# Side-chain substitutions in a minibinder against an McjB domain protein

The target is a microcin J25-processing protein McjB C-terminal domain-containing protein from Gammaproteobacteria, possibly represented here by a single domain. Its site combines helical surfaces, bearing hydrophobic and charged side chains, with neighboring loops.

Target sequence: MLKEYVHRFRNALVKAAELESYRLYKLGRWNELNSFPFGSCDIASNFLAMYLKEKAIESKIIWCGNELEQYSSVKSHVWLEVDDKFIDITISQFPEYDNHRIHISKKNSPTMLMEIYKHCKELGHHNYQEREIQLNSASKSG

Starting 88-residue binder: PTPREIMELRAYLAQFRVIAALVDLLDAQARKRKIIRMINGLPPEDPDDKDTTPYTPGDVVEATANIKLRERNLAEARAGLIRVARSQ

Here is the predicted structure of the unmutated complex.
């Protein structure tokens, strides 16, 4: 059920991002999807969190400012935690994962997201935040 | 909130509504495909889907009507997005 919701949502998001109406309108956060998945991790994660909430599935929005050298392609990144899983629908923006459209893993599985998460959480607030759904363009995606 | 912040919120929500309506349409289309496959003796495409319902041609008619409902909902969401964009 969760996997199905995530796959359907990403497919719809990609289709919506291809609509010319997103490119013609600059109000709000519409332009953040113009080069999906690039620069889209924040808005995509927020929209997915809103959608999952409408399906009665609670999520946390995770932001990390990465400093691990082995993952130097990741600077700042936003994804979701649902129960014991990490969900990332923009992971393909990174060269190492360009053929992986959706990432779903247990948060303790030895993945790139788990390593970044654990390290950034140990570094503290400047590298790790749990965020609420943001309805305005108050923060930028990394 | 400032008038600019209100307009950004309306635009953000209008954009989300289009995406959500499109998800519902894609789901409705996938459901119809599954029903047709199962009427023709094929299993669901998802190997984790254990549905064994003996679907009928009446279920195809109902699934088709649901797709039309979701197409209308998407059109309404798109119209809402256009109205917000034009108010700028």
């Amino acid at each position: 059920m969760l996997k199905e919701y995530v796959h359907r949502f990403r497919n719809a998001l990609v289709k919506a991002a291809e609509l010319e109406s997103y490119r013609l309108y600059k109000l709000g956060r519409w332009n953040e999807l113009n080069s999906f998945p690039f620069g889209s991790c924040d808005i995509a994660s927020n929209f997915l969190a809103m959608y999952l909430k409408e399906k009665a599935i609670e999520s946390k929005i995770i932001w990390c400012g990465n400093e691990l050298e082995q993952y130097s392609s990741v600077k700042s990144h936003v994804w979701l935690e649902v129960d014991d899983k990490f969900i990332d629908i923009t992971i393909s923006q990174f060269p190492e994962y360009d053929n992986h459209r959706i990432h779903i893993s247990k948060k303790n599985s030895p993945t790139m997201l788990m390593e970044i998460y654990k390290h950034c959480k140990e570094l503290g607030h400047h590298n790790y935040q749990e965020r609420e759904i943001q309805l305005n363009s108050a923060s930028k995606s990394g | 909130p400032t008038p600019r912040e209100i307009m950004e919120l309306r635009a953000y929500l209008a954009q989300f509504r289009v995406i959500a309506a499109l998800v519902d349409l894609l789901d409705a289309q996938a459901r119809k495909r599954k029903i047709i496959r199962m009427i023709n003796g094929l299993p669901p495409e998802d190997p984790d889907d254990k549905d064994t319902t003996p679907y009928t041609p009446g279920d195809v008619v109902e699934a088709t009507a649901n797709i039309k409902l979701r197409e209308r909902n998407l059109a309404e969401a798109r119209a809402g997005l256009i109205r917000v964009a034009r108010s700028q």

All structures and outcomes here are computed, with no affinity measurements behind them. Each mutant is built on and compared with the baseline, the best design up to that point.

## p.Asn73Arg

What does arginine do at binder position 73, in helix 2?

Prediction: Predicted affinity is about the same. Neither side chain keeps contact with the target, so the added charge has no evident partner. Asn73 stays.

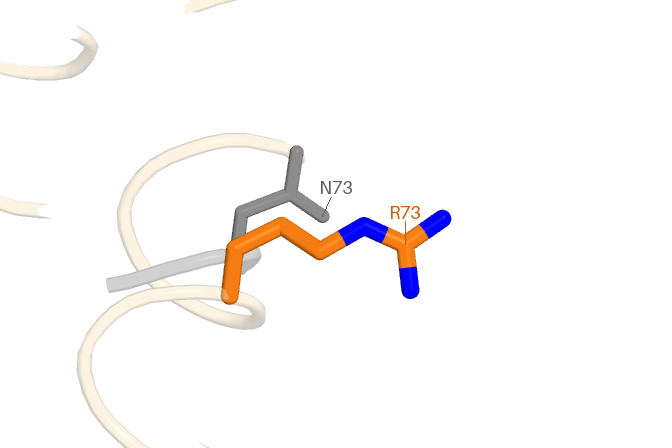
Close-up of p.Asn73Arg, old side chain gray and new orange, with no target residue (otherwise blue) near enough to draw. Dashes in these pictures mark polar contacts in a single prediction; some don't hold up in repeat predictions, and the text doesn't count them.

## p.Val84Phe

What follows when Val84 in binder helix 2 becomes phenylalanine?

Prediction: There is little change in predicted affinity. Valine grazes target Leu27, and the larger ring rests against it without apparent benefit. The baseline keeps Val84.

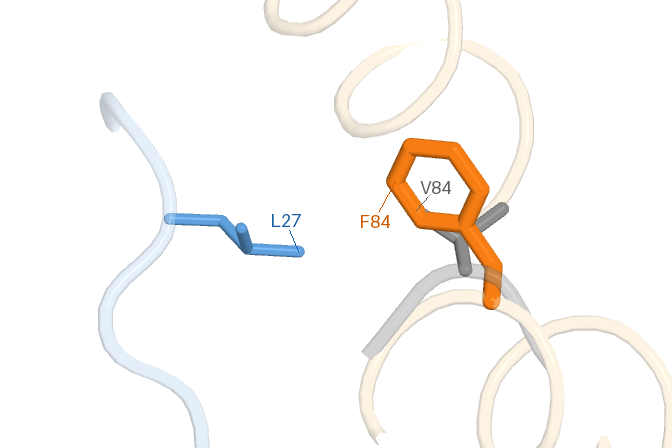
The p.Val84Phe substitution beside target Leu27.

## p.Glu8Lys

How does a charge reversal at position 8 of binder helix 1 fare?

Prediction: Predicted affinity holds roughly steady. Glutamate only brushes target Leu135, Asn136 and Ser137, and lysine only Asn136, suggesting that charge matters little here. Glu8 remains.

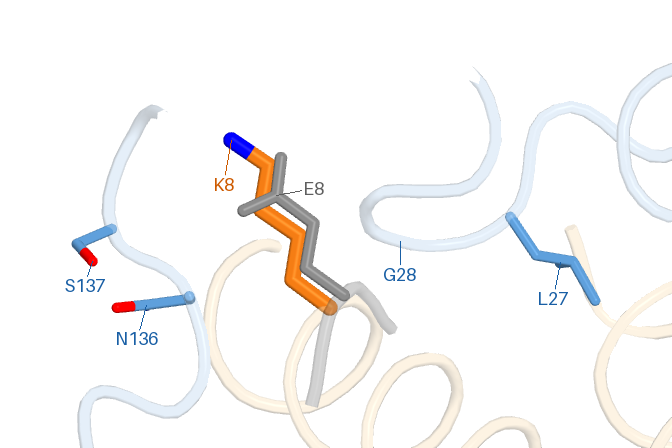
The p.Glu8Lys substitution with target Leu27, Gly28, Asn136 and Ser137.

## p.Ile19Trp

What happens when tryptophan replaces Ile19 in binder helix 1?

Prediction: Predicted affinity decreases sharply. Isoleucine fits against the hydrophobic target residues Phe9, Leu13 and Phe47. The mutant cannot be placed reliably on the target, so its contacts are unknown, though the indole may be too bulky. Ile19 stays.

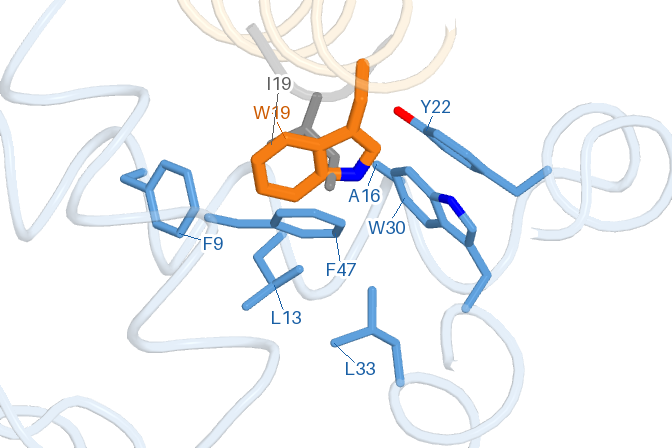
The p.Ile19Trp substitution among target Phe9, Leu13, Trp30 and Phe47.

## p.Phe16Arg

How does arginine compare with Phe16 in binder helix 1?

Prediction: It decreases predicted affinity. Phenylalanine lies against target Phe47, Met50, Tyr51 and Glu54, whereas arginine offers only a salt bridge to Glu54. Nearby packing also shifts, with binder Ile19 exchanging target Leu13 for Trp30. The charge pair apparently cannot replace the ring's hydrophobic fit, and Phe16 is retained.

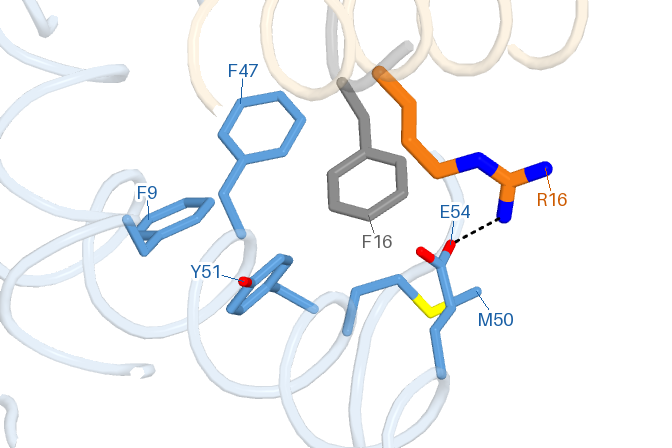
The p.Phe16Arg substitution with target Phe47, Met50, Tyr51 and Glu54.

## p.Met7Phe

What does phenylalanine do at position 7, early in binder helix 1?

Prediction: Predicted affinity increases. Methionine has no lasting target contact, but the more rigid ring settles on target Leu27, plausibly covering hydrophobic loop surface. Elsewhere, binder Asp24 gains a salt bridge to target Lys55, while binder Leu81 leaves target Trp30. Phe7 joins the baseline.

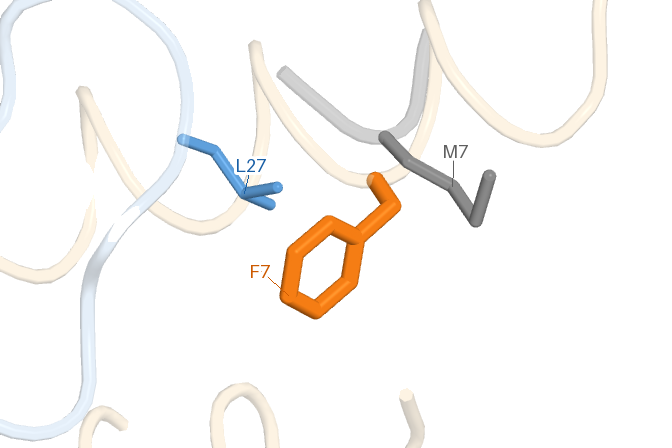
The p.Met7Phe substitution beside target Leu27.

## p.Ala30Trp

What comes of exchanging Ala30 in binder helix 1 for tryptophan?

Prediction: Predicted affinity hardly moves. Alanine skims target Arg8, while tryptophan leans on it. Binder Gln15 and Leu81 also gain contacts with target Leu27, and it is unclear why these additions bring no benefit. Ala30 stays.

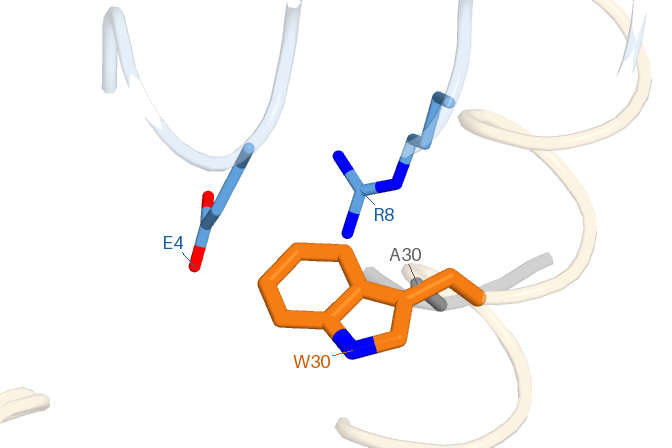
The p.Ala30Trp substitution with target Glu4 and Arg8.

## p.Tyr12Ile

How does isoleucine fare in place of Tyr12 in binder helix 1?

Prediction: The mutant has similar predicted affinity. Tyrosine contacts target Phe47, Met50, Leu135 and Asn136 and hydrogen-bonds to the Gln134 backbone. Isoleucine gives up that bond and Met50 but reaches target Arg29, while binder Ile19 gains target Ala12. The new packing may offset the losses. Tyr12 remains.

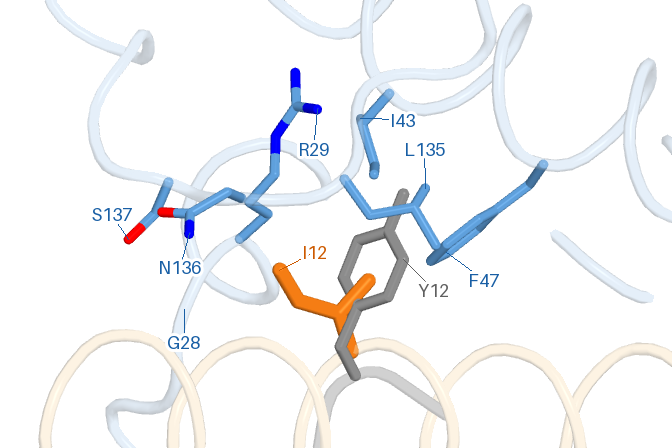
The p.Tyr12Ile substitution with target Arg29, Phe47, Leu135 and Asn136.

## p.Asp27Leu

What happens when Asp27 in binder helix 1 becomes leucine?

Prediction: Predicted affinity increases greatly. Aspartate touches target Arg8 and forms a salt bridge with it. Leucine loses the bridge but packs across target Glu4, Tyr5 and Arg8, whose ring and methylene groups probably suit a nonpolar partner.

The binder's loop may contribute too: its Asp48 gains a salt bridge to target Lys3, and its Asp46 is no longer near the like-charged target Glu4. Binder Leu27 is carried forward with Phe7.

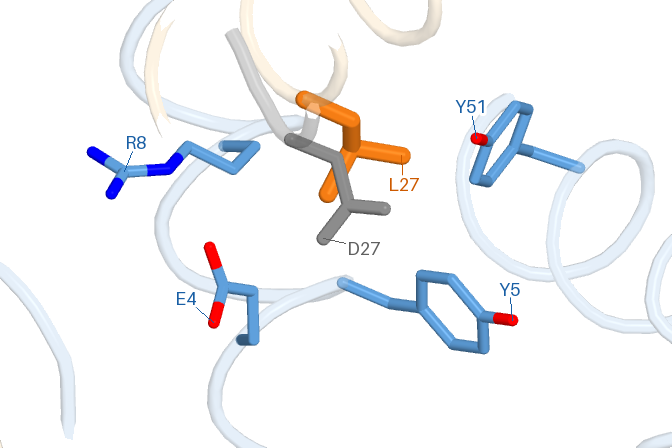
The p.Asp27Leu substitution with target Glu4, Tyr5, Arg8 and Tyr51.

## p.Phe16Ile

What is the effect of isoleucine at binder position 16?

Prediction: A large decrease in predicted affinity follows. Isoleucine keeps target Phe47 and Met50 but misses Tyr51 and Glu54, and binder Tyr12 loses its hydrogen bonds to the target. Hydrophobicity seems insufficient without the ring's reach and shape. Phe16 stays.

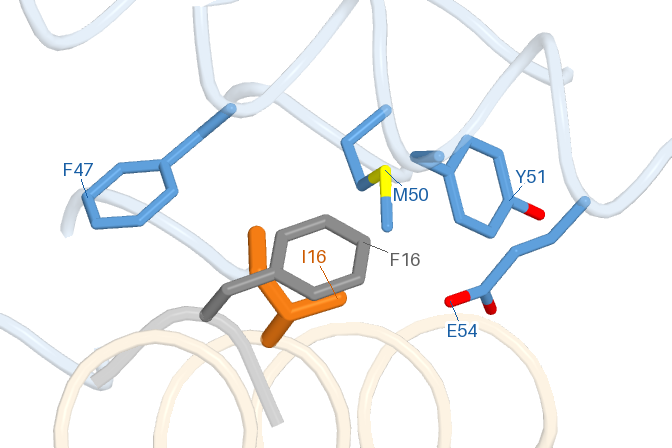
The p.Phe16Ile substitution with target Phe47, Met50, Tyr51 and Glu54.

## p.Ala20Ile

How does isoleucine compare with Ala20 in binder helix 1?

Prediction: Predicted affinity decreases steeply. Either residue touches target Tyr51, but the mutant loses binder Asp24's hydrogen bond to that tyrosine. Binder Tyr12 also loses its bond to target Asn46, and binder Phe7 leaves target Leu27. Despite some new packing elsewhere, the branched side chain may displace the helix. Ala20 is retained.

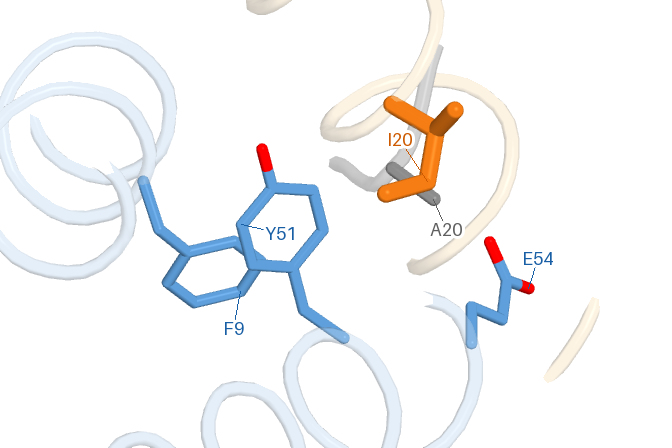
The p.Ala20Ile substitution with target Phe9, Tyr51 and Glu54.

## p.Tyr12Phe

What follows when binder Tyr12 becomes phenylalanine?

Prediction: This substitution decreases predicted affinity. The ring still meets target Arg29, Phe47, Met50 and Leu135, but without the hydroxyl, the hydrogen bonds to target Asn46 and the Gln134 backbone disappear.

Isoleucine's neutral result comes from an earlier baseline lacking the Asn46 bond, so the hydroxyl's value may depend on its surroundings. Tyr12 stays.

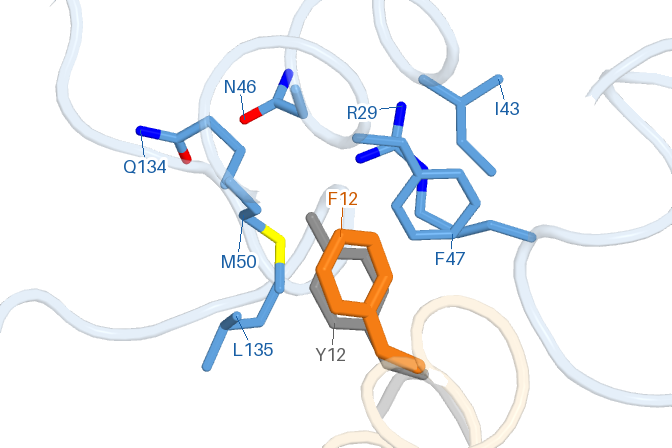
The p.Tyr12Phe substitution with target Arg29, Asn46, Phe47 and Gln134.

## p.Phe16Trp

What does tryptophan do at binder position 16?

Prediction: It strongly decreases predicted affinity. Tryptophan preserves phenylalanine's contacts with target Phe47, Met50, Tyr51 and Glu54 and adds a hydrogen bond to the Phe47 backbone. The contacts do not explain the result, although the larger ring might strain the fit. Phe16 remains.

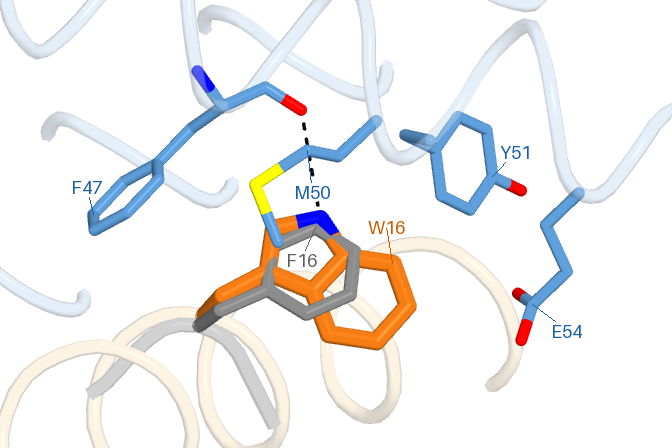
The p.Phe16Trp substitution with target Phe47, Met50, Tyr51 and Glu54.

## p.Leu13Ala

What comes of shortening Leu13 in binder helix 1 to alanine?

Prediction: Predicted affinity is essentially unchanged. Leucine's glancing contacts with target Met50 and Leu135 vanish with alanine, so they appear dispensable. The baseline keeps Leu13.

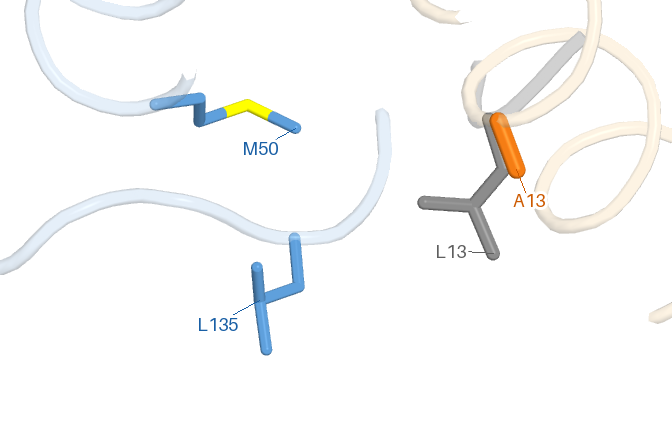
The p.Leu13Ala substitution with target Met50 and Leu135.

## p.Ile82Tyr

How does tyrosine fare at position 82 of binder helix 2?

Prediction: No clear shift in predicted affinity results. Isoleucine rests on target Tyr25, whereas tyrosine lies against target Glu20 and Leu24 and hydrogen-bonds to Glu20. Binder Ala85 loses target Leu27, and the overall trade seems even. Ile82 stays.

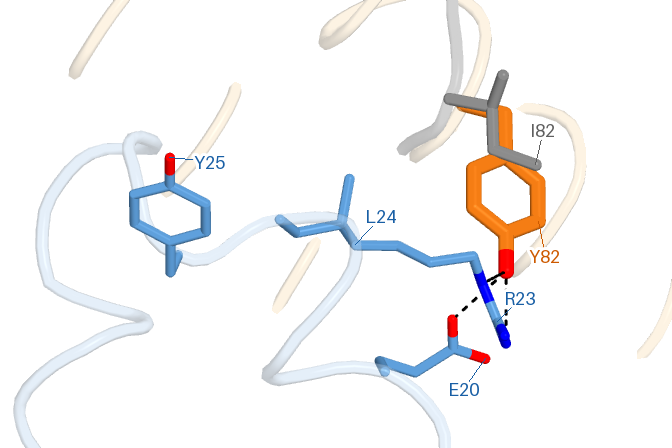
The p.Ile82Tyr substitution with target Glu20, Arg23, Leu24 and Tyr25.

## p.Gln15Ile

What happens when isoleucine replaces Gln15 in binder helix 1?

Prediction: Predicted affinity stays about level. Both residues contact target Trp30 and Phe47. Glutamine's hydrogen bond to the target Leu27 backbone gives way to nonpolar contact with that leucine, which binder Phe7 no longer covers. These changes may cancel out. Gln15 remains.

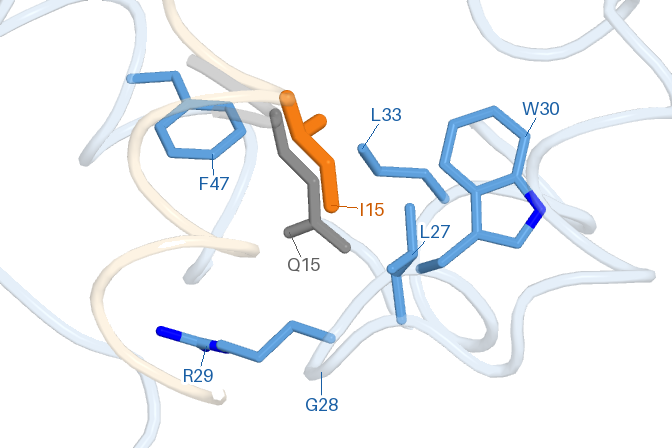
The p.Gln15Ile substitution with target Leu27, Trp30 and Phe47.

## p.Arg78Tyr

What is the effect of tyrosine at position 78 of binder helix 2?

Prediction: It leaves predicted affinity much as before. Arginine only just reaches target Tyr22 and tyrosine finds no stable partner, consistent with a peripheral position. Arg78 stays.

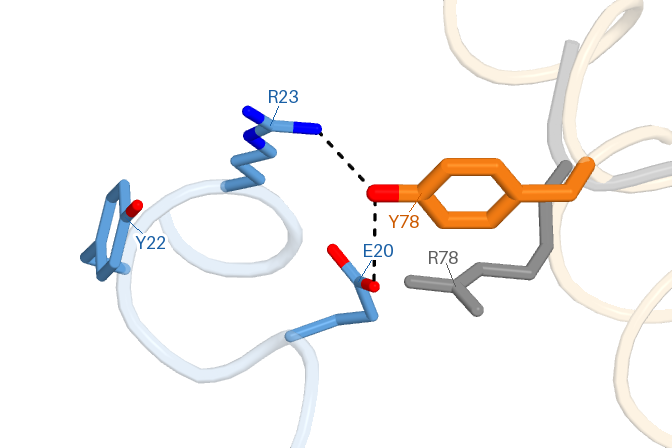
The p.Arg78Tyr substitution with target Glu20, Tyr22 and Arg23.

## p.Leu27Glu

How does glutamate compare with leucine at binder position 27?

Prediction: Predicted affinity decreases. Glutamate keeps leucine's contact with target Arg8 but loses Glu4 and Tyr5. Binder Asp48 loses its salt bridge to target Lys3, and binder Asp46 again approaches target Glu4. As with aspartate, an acid seems less suited to this patch. Binder Leu27 is retained.

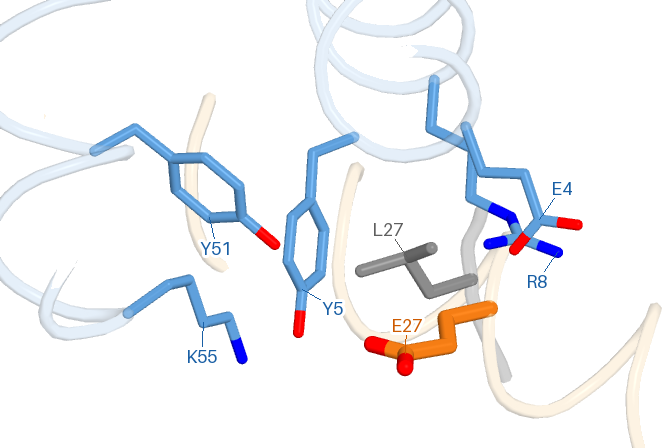
The p.Leu27Glu substitution with target Glu4, Tyr5 and Arg8.

## p.Ala20Lys

What follows when binder Ala20 becomes lysine?

Prediction: There is a large decrease in predicted affinity. Lysine maintains contact with target Tyr51 and adds a salt bridge to target Glu54, while the bridge from binder Asp48 to target Lys3 breaks. Together with the isoleucine result, this suggests limited room at position 20. Ala20 stays.

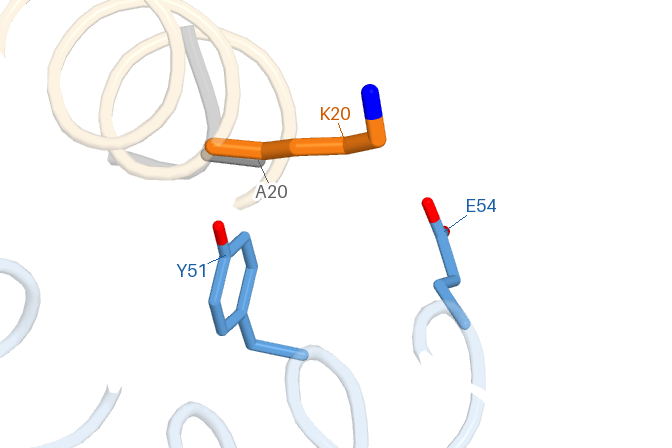
The p.Ala20Lys substitution with target Tyr51 and Glu54.

## p.Met7Phe + p.Asp27Leu

The best design overall carries p.Met7Phe + p.Asp27Leu. Its predicted affinity is far above that of the start, and its interface is modelled with confidence.

Final binder: PTPREIFELRAYLAQFRVIAALVDLLLAQARKRKIIRMINGLPPEDPDDKDTTPYTPGDVVEATANIKLRERNLAEARAGLIRVARSQ

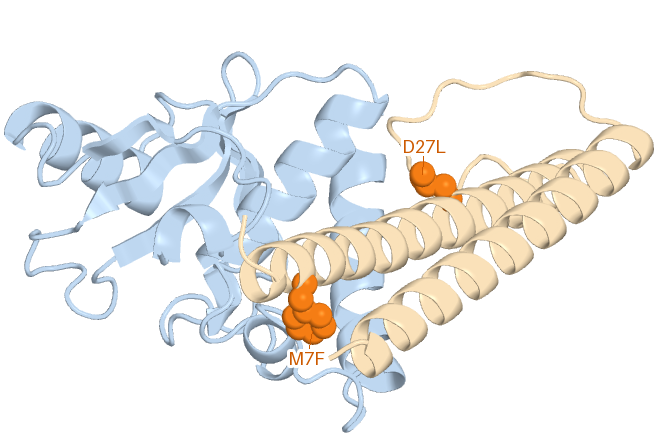
The whole complex, target pale blue and binder pale orange, with the p.Met7Phe + p.Asp27Leu side chains as orange spheres.

## What this target wants from a binder

The predictions favor a largely hydrophobic face on binder helix 1. At its center, Phe16 covers target Phe47, Met50 and Tyr51, Ile19 meets target Phe9, Leu13 and Phe47, and the small Ala20 sits against target Tyr51. On either side, they favor phenylalanine at binder position 7 against target Leu27, and leucine at binder position 27 across target Glu4, Tyr5 and Arg8. In this setting, binder position 12 does better with hydrogen-bonding tyrosine than with phenylalanine.

Binder choices to avoid, by these predictions, are arginine, isoleucine or tryptophan at 16, tryptophan at 19, bulky residues at 20 and acids at 27. The substitutions tried at 8, 13, 15 and 30 and in helix 2 make little difference. Throughout, fit appears to matter more to predicted affinity than an added salt bridge or hydrogen bond.